Engineer: The target is a polymerase nucleotidyl transferase domain-containing protein from Bacillota, possibly just one domain of it: MPGQNHQISELESIMHRNNLFKKFKLSKLGVFGSTARGEVSNDIDILIEDNVDYRSLSVFRDELQKLTNIHIDIVIEKYANPIVLHRAKKEIIYVTEH

The starting design is an 81-residue minibinder: NKIKKKLRADLDAAMTGGGGSGSAKVDEKALRKIKKKYSLSQAEEVLNEELKEFKDDEEDDRKEIIKFFAKTMKKVRKIFQ

A model of the two together, with the target as the first chain:
Amino acid sequence: MPGQNHQISELESIMHRNNLFKKFKLSKLGVFGSTARGEVSNDIDILIEDNVDYRSLSVFRDELQKLTNIHIDIVIEKYANPIVLHRAKKEIIYVTEH
Amino acid sequence: NKIKKKLRADLDAAMTGGGGSGSAKVDEKALRKIKKKYSLSQAEEVLNEELKEFKDDEEDDRKEIIKFFAKTMKKVRKIFQ
Repeated sequence: MPGQNHQISELESIMHRNNLFKKFKLSKLGVFGSTARGEVSNDIDILIEDNVDYRSLSVFRDELQKLTNIHIDIVIEKYANPIVLHRAKKEIIYVTEH
Repeated sequence: NKIKKKLRADLDAAMTGGGGSGSAKVDEKALRKIKKKYSLSQAEEVLNEELKEFKDDEEDDRKEIIKFFAKTMKKVRKIFQ
């Protein structure tokens, strides 16, 4: 999937260069949806499996949108629609801290 | 064929909120629009068929999906009456 490995690699680079994993106490991001399938998309869908409070995740989303200039949709695993979660996990690609 | 495919898409959107928000609530406004075009029997048939998508899943994951479909079916029966 040319181009989409680039988009996920760019997301990973932004996360590391800006120390966002540490800042927001995240261990990984679960990328799913069109970005994970290698499709052209103006949205990045991210599943959060870490137990981080909602206010912190709202700030995280806003900062990531600013840094990437792409709309970020956050799905919190704990509260996720079970159909959405099931489908997401079949295509998920993790971006990890390490 | 094409009618059931459209109904399935409409019901799926009502169940998932049509996006990546992750809302666990069925969109009842969407269900009322579906009522205008389709019968209760058609909606029940399509919901049961859609549930088959998940039959090979891990038991714990399947339990939550079955509960959600049961809640959805209850709302469909209430709204379509």

How does it sit?

Analyst: All structures and outcomes here are computed, not measured, so real binding may differ. The binder lies over the target's loop residue Asn81 and the helix that follows. Binder residues Met15, Thr16, Phe54, Ile65, Phe68 and Phe69 pack around the target's Pro82, Ile83, Val84 and His86. The binder's Asp12, Glu50 and Glu53 form salt bridges with target Arg87, and its backbone hydrogen-bonds to Asn81.

Engineer: Is the mutant with D12L and F54I predicted to be the better binder?

Analyst: No, predicted far worse. In the starting binder, Asp12 in helix 1 pairs with target Arg87, and loop residue Phe54 rests against target Ile83 and His86. The mutant has no reliable pose. Losing either the charge or the ring could be responsible.

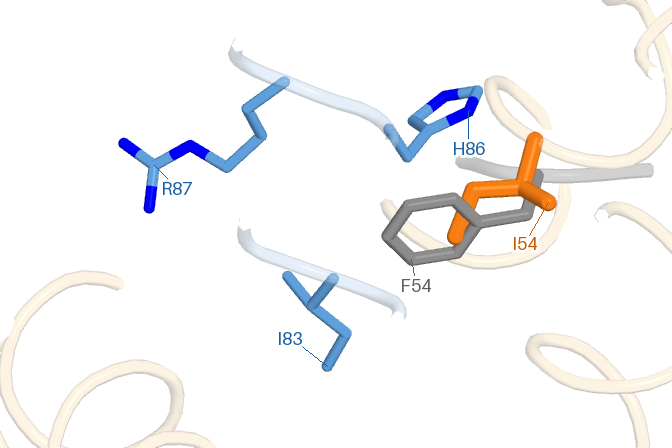
F54I, with the old side chain gray, the new one orange, and target Ile83, His86 and Arg87 blue. Each close-up shows one of several predicted models, with close polar atoms joined by dashes; some don't hold up in repeat predictions, and the text doesn't count them.

Engineer: With T16Q, would you expect a stronger or weaker binder?

Analyst: Much weaker, by prediction. Thr16, in binder helix 1, nestles against target Ile83 and Val84. Glutamine may be too long and polar for that nonpolar patch, though its placement is uncertain.

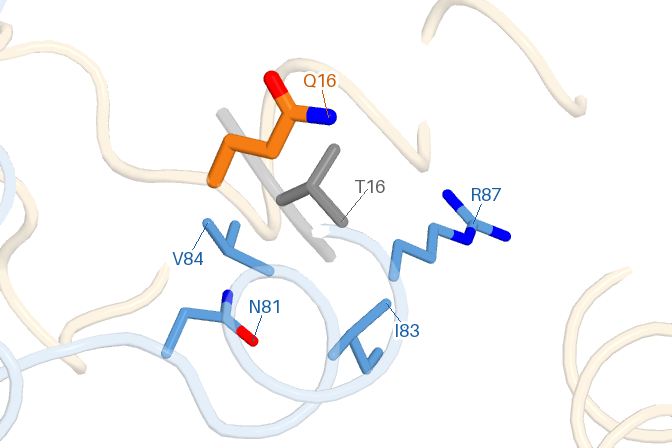
T16Q beside target Asn81, Ile83, Val84 and Arg87.

Engineer: Do T16I and S23T together weaken or strengthen binding?

Analyst: They weaken predicted binding sharply. Both add bulk, one where binder Thr16 meets target Ile83 and Val84, the other where the loop backbone of binder Ser23 bonds to target Asn81. No dependable complex emerges, and neither change can be singled out.

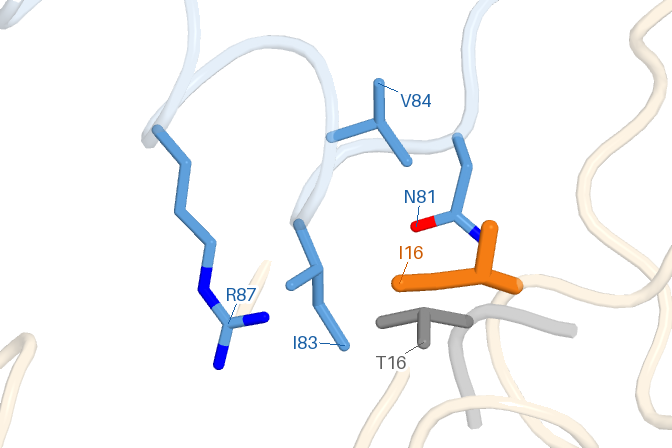
T16I beside target Asn81, Ile83, Val84 and Arg87.

Engineer: Does F54V make the binder less effective?

Analyst: Yes, it is predicted to be far less effective, with no settled pose. Valine is still hydrophobic, but probably too short to span target Ile83 and His86 as the phenylalanine ring does.

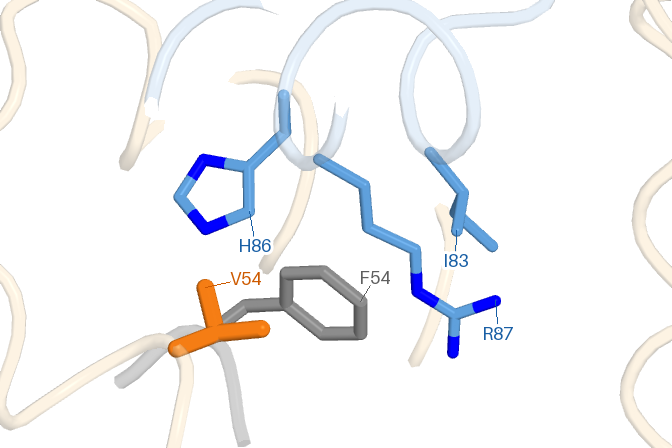
F54V with target Ile83, His86 and Arg87.

Engineer: Is the mutant with I65A and F69I predicted to bind better?

Analyst: No, predicted worse. In binder helix 4, Ile65 touches target Pro82 and His86, while Phe69 touches target Ile83. Shrinking both plausibly loosens the packing, but the new contacts are unclear and the two effects cannot be separated.

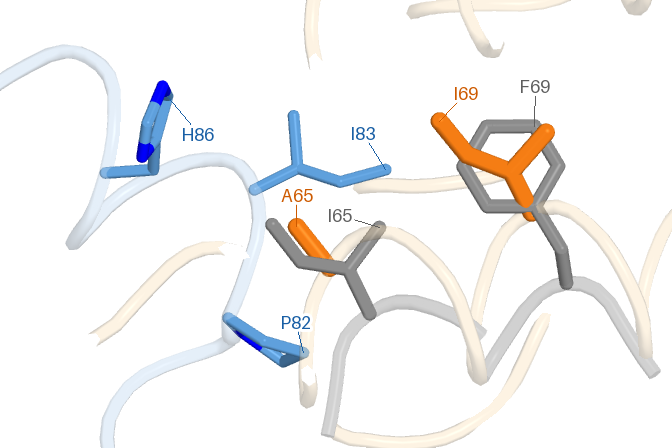
I65A and F69I with target Pro82, Ile83 and His86.

Engineer: Would D12E with K33R give a stronger or weaker binder?

Analyst: Weaker, as modelled. Both keep their charge, but binder Asp12 pairs with target Arg87, whereas Lys33, in binder helix 2, has no lasting target contact. That casts suspicion on D12E, though there is no trustworthy pose to confirm it.

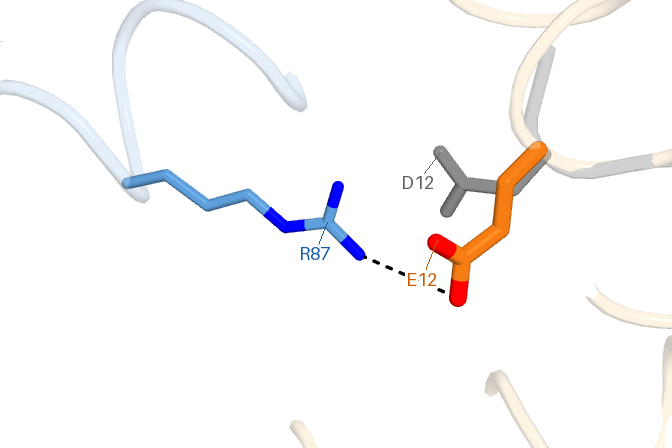
D12E and target Arg87.

Engineer: Does F69D weaken or strengthen binding?

Analyst: It is expected to weaken it greatly. The binder trades a ring lying on target Ile83 for a short carboxylate. The resulting arrangement is uncertain, but burying a charge against a hydrocarbon side chain would be costly.

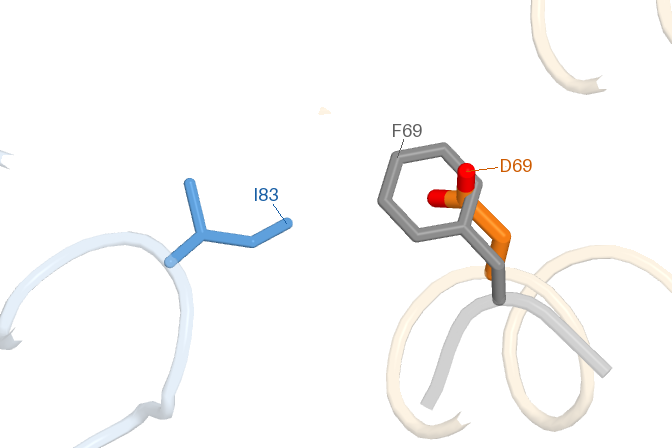
F69D laid onto the earlier design's pose, with target Ile83.

Engineer: Does I65E leave the binder less effective?

Analyst: Yes, far less in the prediction, which cannot place it confidently. Isoleucine offers a nonpolar surface to the rings of target Pro82 and His86, whereas glutamate probably prefers to stay in water.

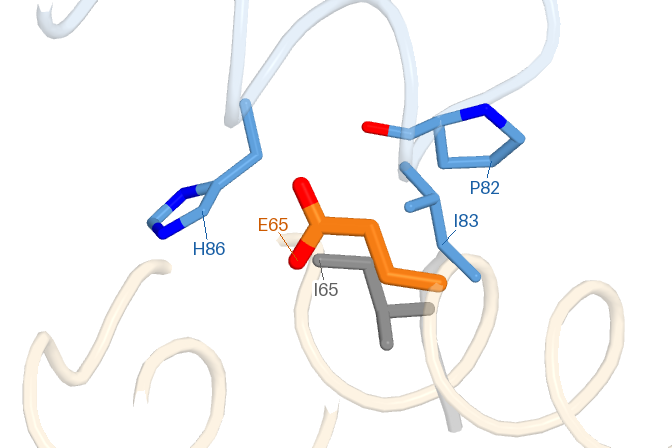
I65E with target Pro82, Ile83 and His86.

Engineer: Is T16V predicted to be an improvement?

Analyst: No, predicted worse, though less severely than T16Q. Valine has nearly threonine's shape and might seem suited to target Ile83 and Val84, yet it yields no firm pose. The hydroxyl may matter as well as size, but threonine's packing contacts do not show why.

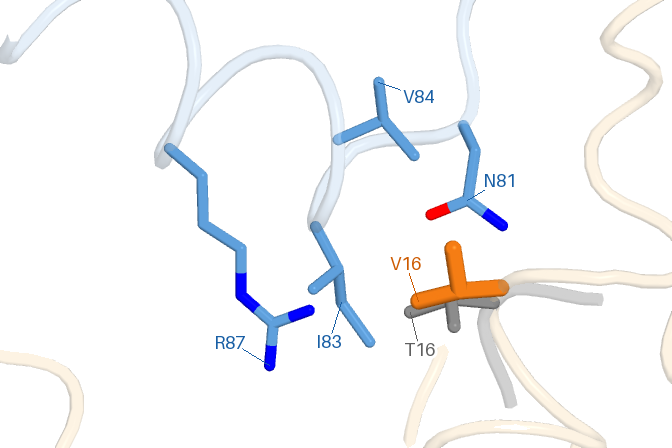
T16V beside target Asn81, Ile83, Val84 and Arg87.

Engineer: With D12E alone, would you call the binder stronger or weaker?

Analyst: Predicted weaker, so this change hurts even without K33R. Glutamate's position is unresolved, but its extra methylene may spoil the salt bridge to target Arg87. Charge alone seems insufficient.

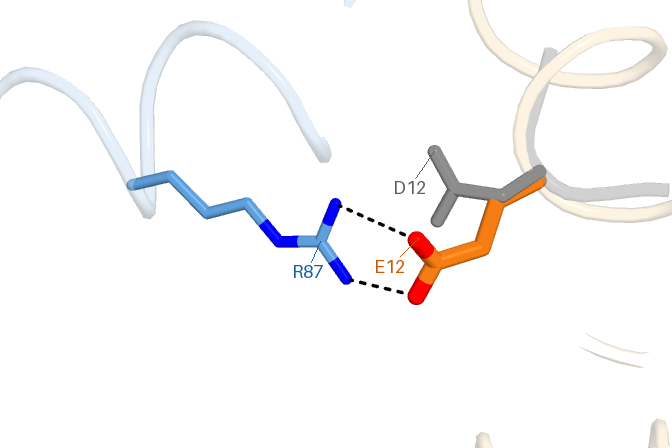
D12E near target Arg87.

Engineer: Does F69V strengthen or weaken binding?

Analyst: It greatly weakens modelled binding, leaving no convincing pose. Valine is nonpolar, so the charge of aspartate is not the only way to fail here. Covering target Ile83 seems to take a large side chain.

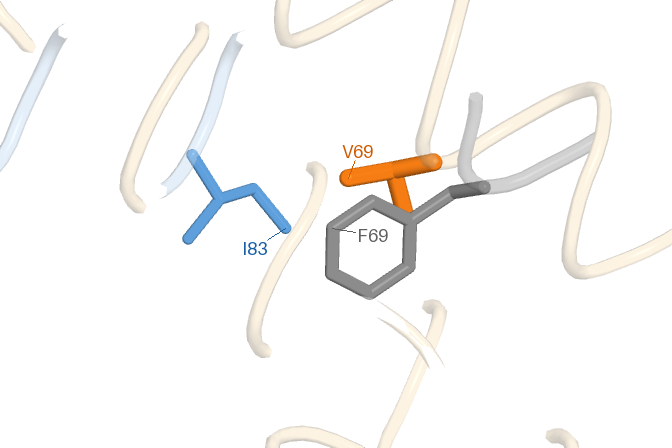
F69V and target Ile83.

Engineer: Do F54L and E64L make the binder less effective?

Analyst: Yes, predicted less effective. One leucine replaces the flat ring on target Ile83 and His86, and the other replaces binder Glu64, in helix 4, which only grazes target Pro82. Neither can be located reliably. The lost ring is a plausible cause, though this pair does not isolate it.

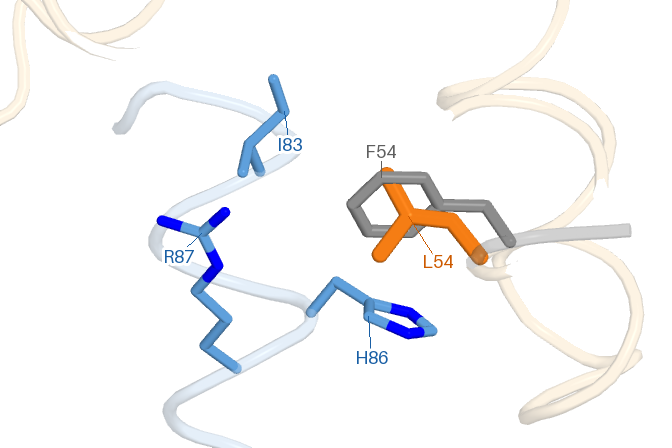
F54L with target Ile83, His86 and Arg87.

Engineer: The start is still the best design so far. Is the mutant with S21P and D61L predicted to bind better?

Analyst: Yes, predicted better. Binder loop residue Ser21 only brushes target Ile74 and Val75, whereas proline packs against target Val75 and Val84 and makes a backbone-to-backbone hydrogen bond with Asn81. In binder helix 4, Asp61 has no consistent target partner, whereas leucine reaches target Pro82, Leu85 and His86.

Proline may stiffen the glycine-rich loop, and leucine probably buries more nonpolar surface. Either or both could supply the gain. Both are carried forward in the best design so far.

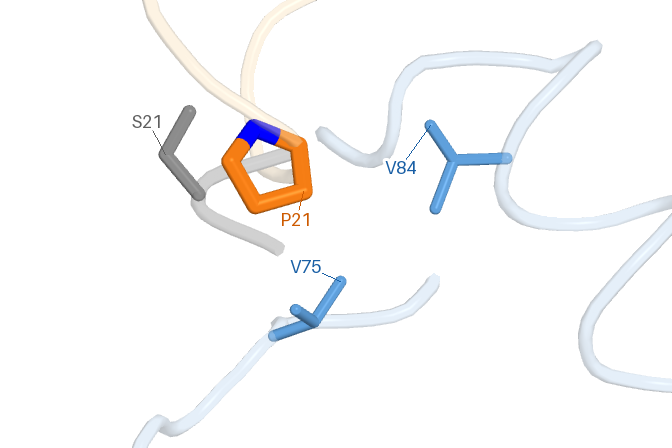
S21P with target Val75 and Val84.

Engineer: If A24I and F54D are added to that, is it stronger or weaker?

Analyst: Far weaker, as computed, with no clear pose. Binder loop residue Ala24 skims target Tyr79 through Pro82, where isoleucine might be crowded. Aspartate at binder position 54 puts a charge in place of the ring covering target Ile83 and His86. Both could contribute.

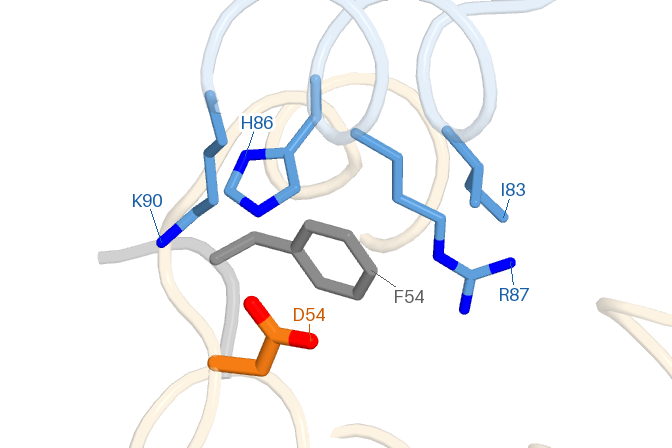
F54D laid onto the earlier design's pose, with target Ile83, His86, Arg87 and Lys90.

Engineer: Does I65K weaken or strengthen the best design so far?

Analyst: It weakens predicted binding severely. Isoleucine's packing against target Pro82 and His86 gives way to an uncertain arrangement. Since glutamate also fares badly, this binder position appears to reject either charge.

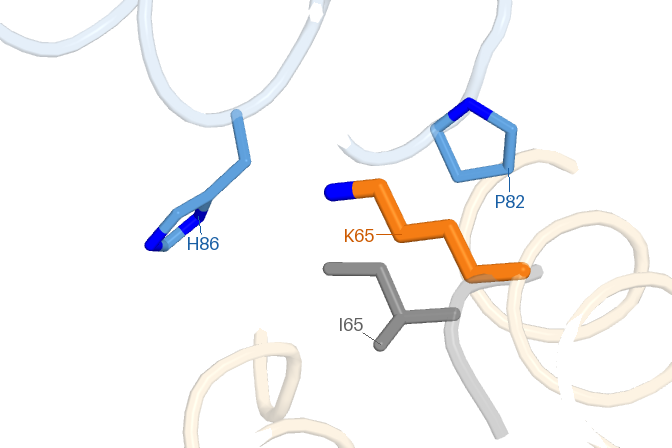
I65K with target Pro82 and His86.

Engineer: Does E64R render the binder less effective?

Analyst: No, it is predicted to be far more effective. Where binder Glu64 hardly meets target Pro82, arginine hydrogen-bonds to the backbone of target Glu77, Lys78 and Ala80 and lies against Lys78. Its long side chain ends in several hydrogen-bond donors, which probably suit the carbonyls exposed at the end of that target helix.

Binder Glu58 also ends up near target Glu77, but any repulsion between them appears outweighed. E64R joins the best design so far.

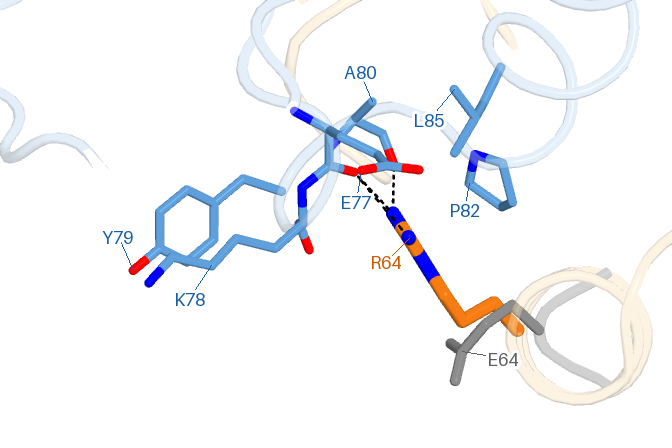
E64R with target Glu77, Lys78, Tyr79, Ala80, Pro82 and Leu85.

Engineer: Is the G20A mutant predicted to be the better binder?

Analyst: No, predicted comparable. Binder loop residue Gly20 lightly touches target Asn81, while alanine keeps no stable contact. Binder Pro21 leaves target Val75 and Val84 for Asp73, and the backbone bond to target Asn81 passes from Pro21 to binder Gly22. Binder Arg64 also gains packing against target Pro82. These shifts seem to cancel, and the change is not kept.

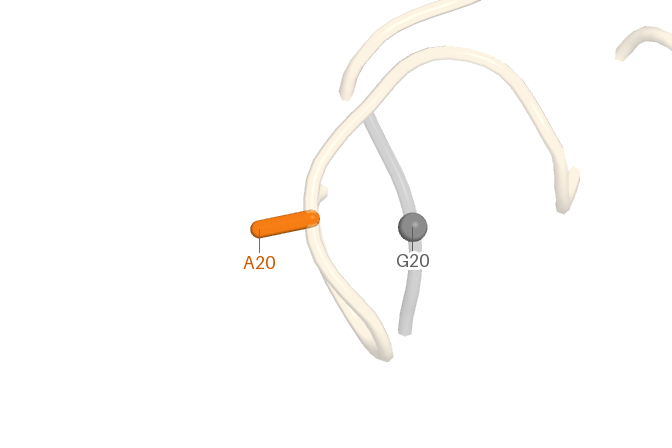
G20A, with no target residue close enough to be drawn.

Engineer: Which design is best overall?

Analyst: The one carrying S21P, D61L and E64R, which has a confidently modelled interface and is predicted to bind far better than the start: NKIKKKLRADLDAAMTGGGGPGSAKVDEKALRKIKKKYSLSQAEEVLNEELKEFKDDEEDLRKRIIKFFAKTMKKVRKIFQ

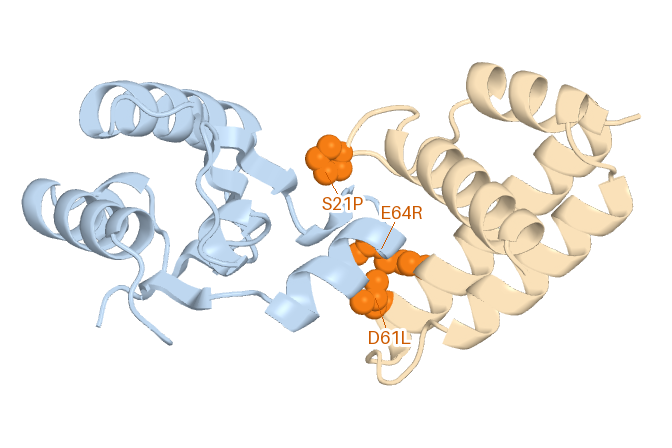
The whole final complex, with the target pale blue, the binder pale orange, and the S21P, D61L and E64R side chains as orange spheres.

Engineer: What does this target want from a binder?

Analyst: The predictions favor hydrophobic cover over target Pro82 through His86. On the binder, that means phenylalanine at 54 and 69, isoleucine at 65 and a compact threonine at 16, with a short acid, Asp12, meeting target Arg87. Binder Met15 and Phe68 also pack there, though no mutant tests them.

Around that core, they favor arginine at binder position 64 to bond with the target's backbone, and proline at 21 with leucine at 61, supported only as a pair. They argue against smaller or charged side chains at 54 and 69, either charge at 65, glutamine or valine at 16, and a longer acid at 12.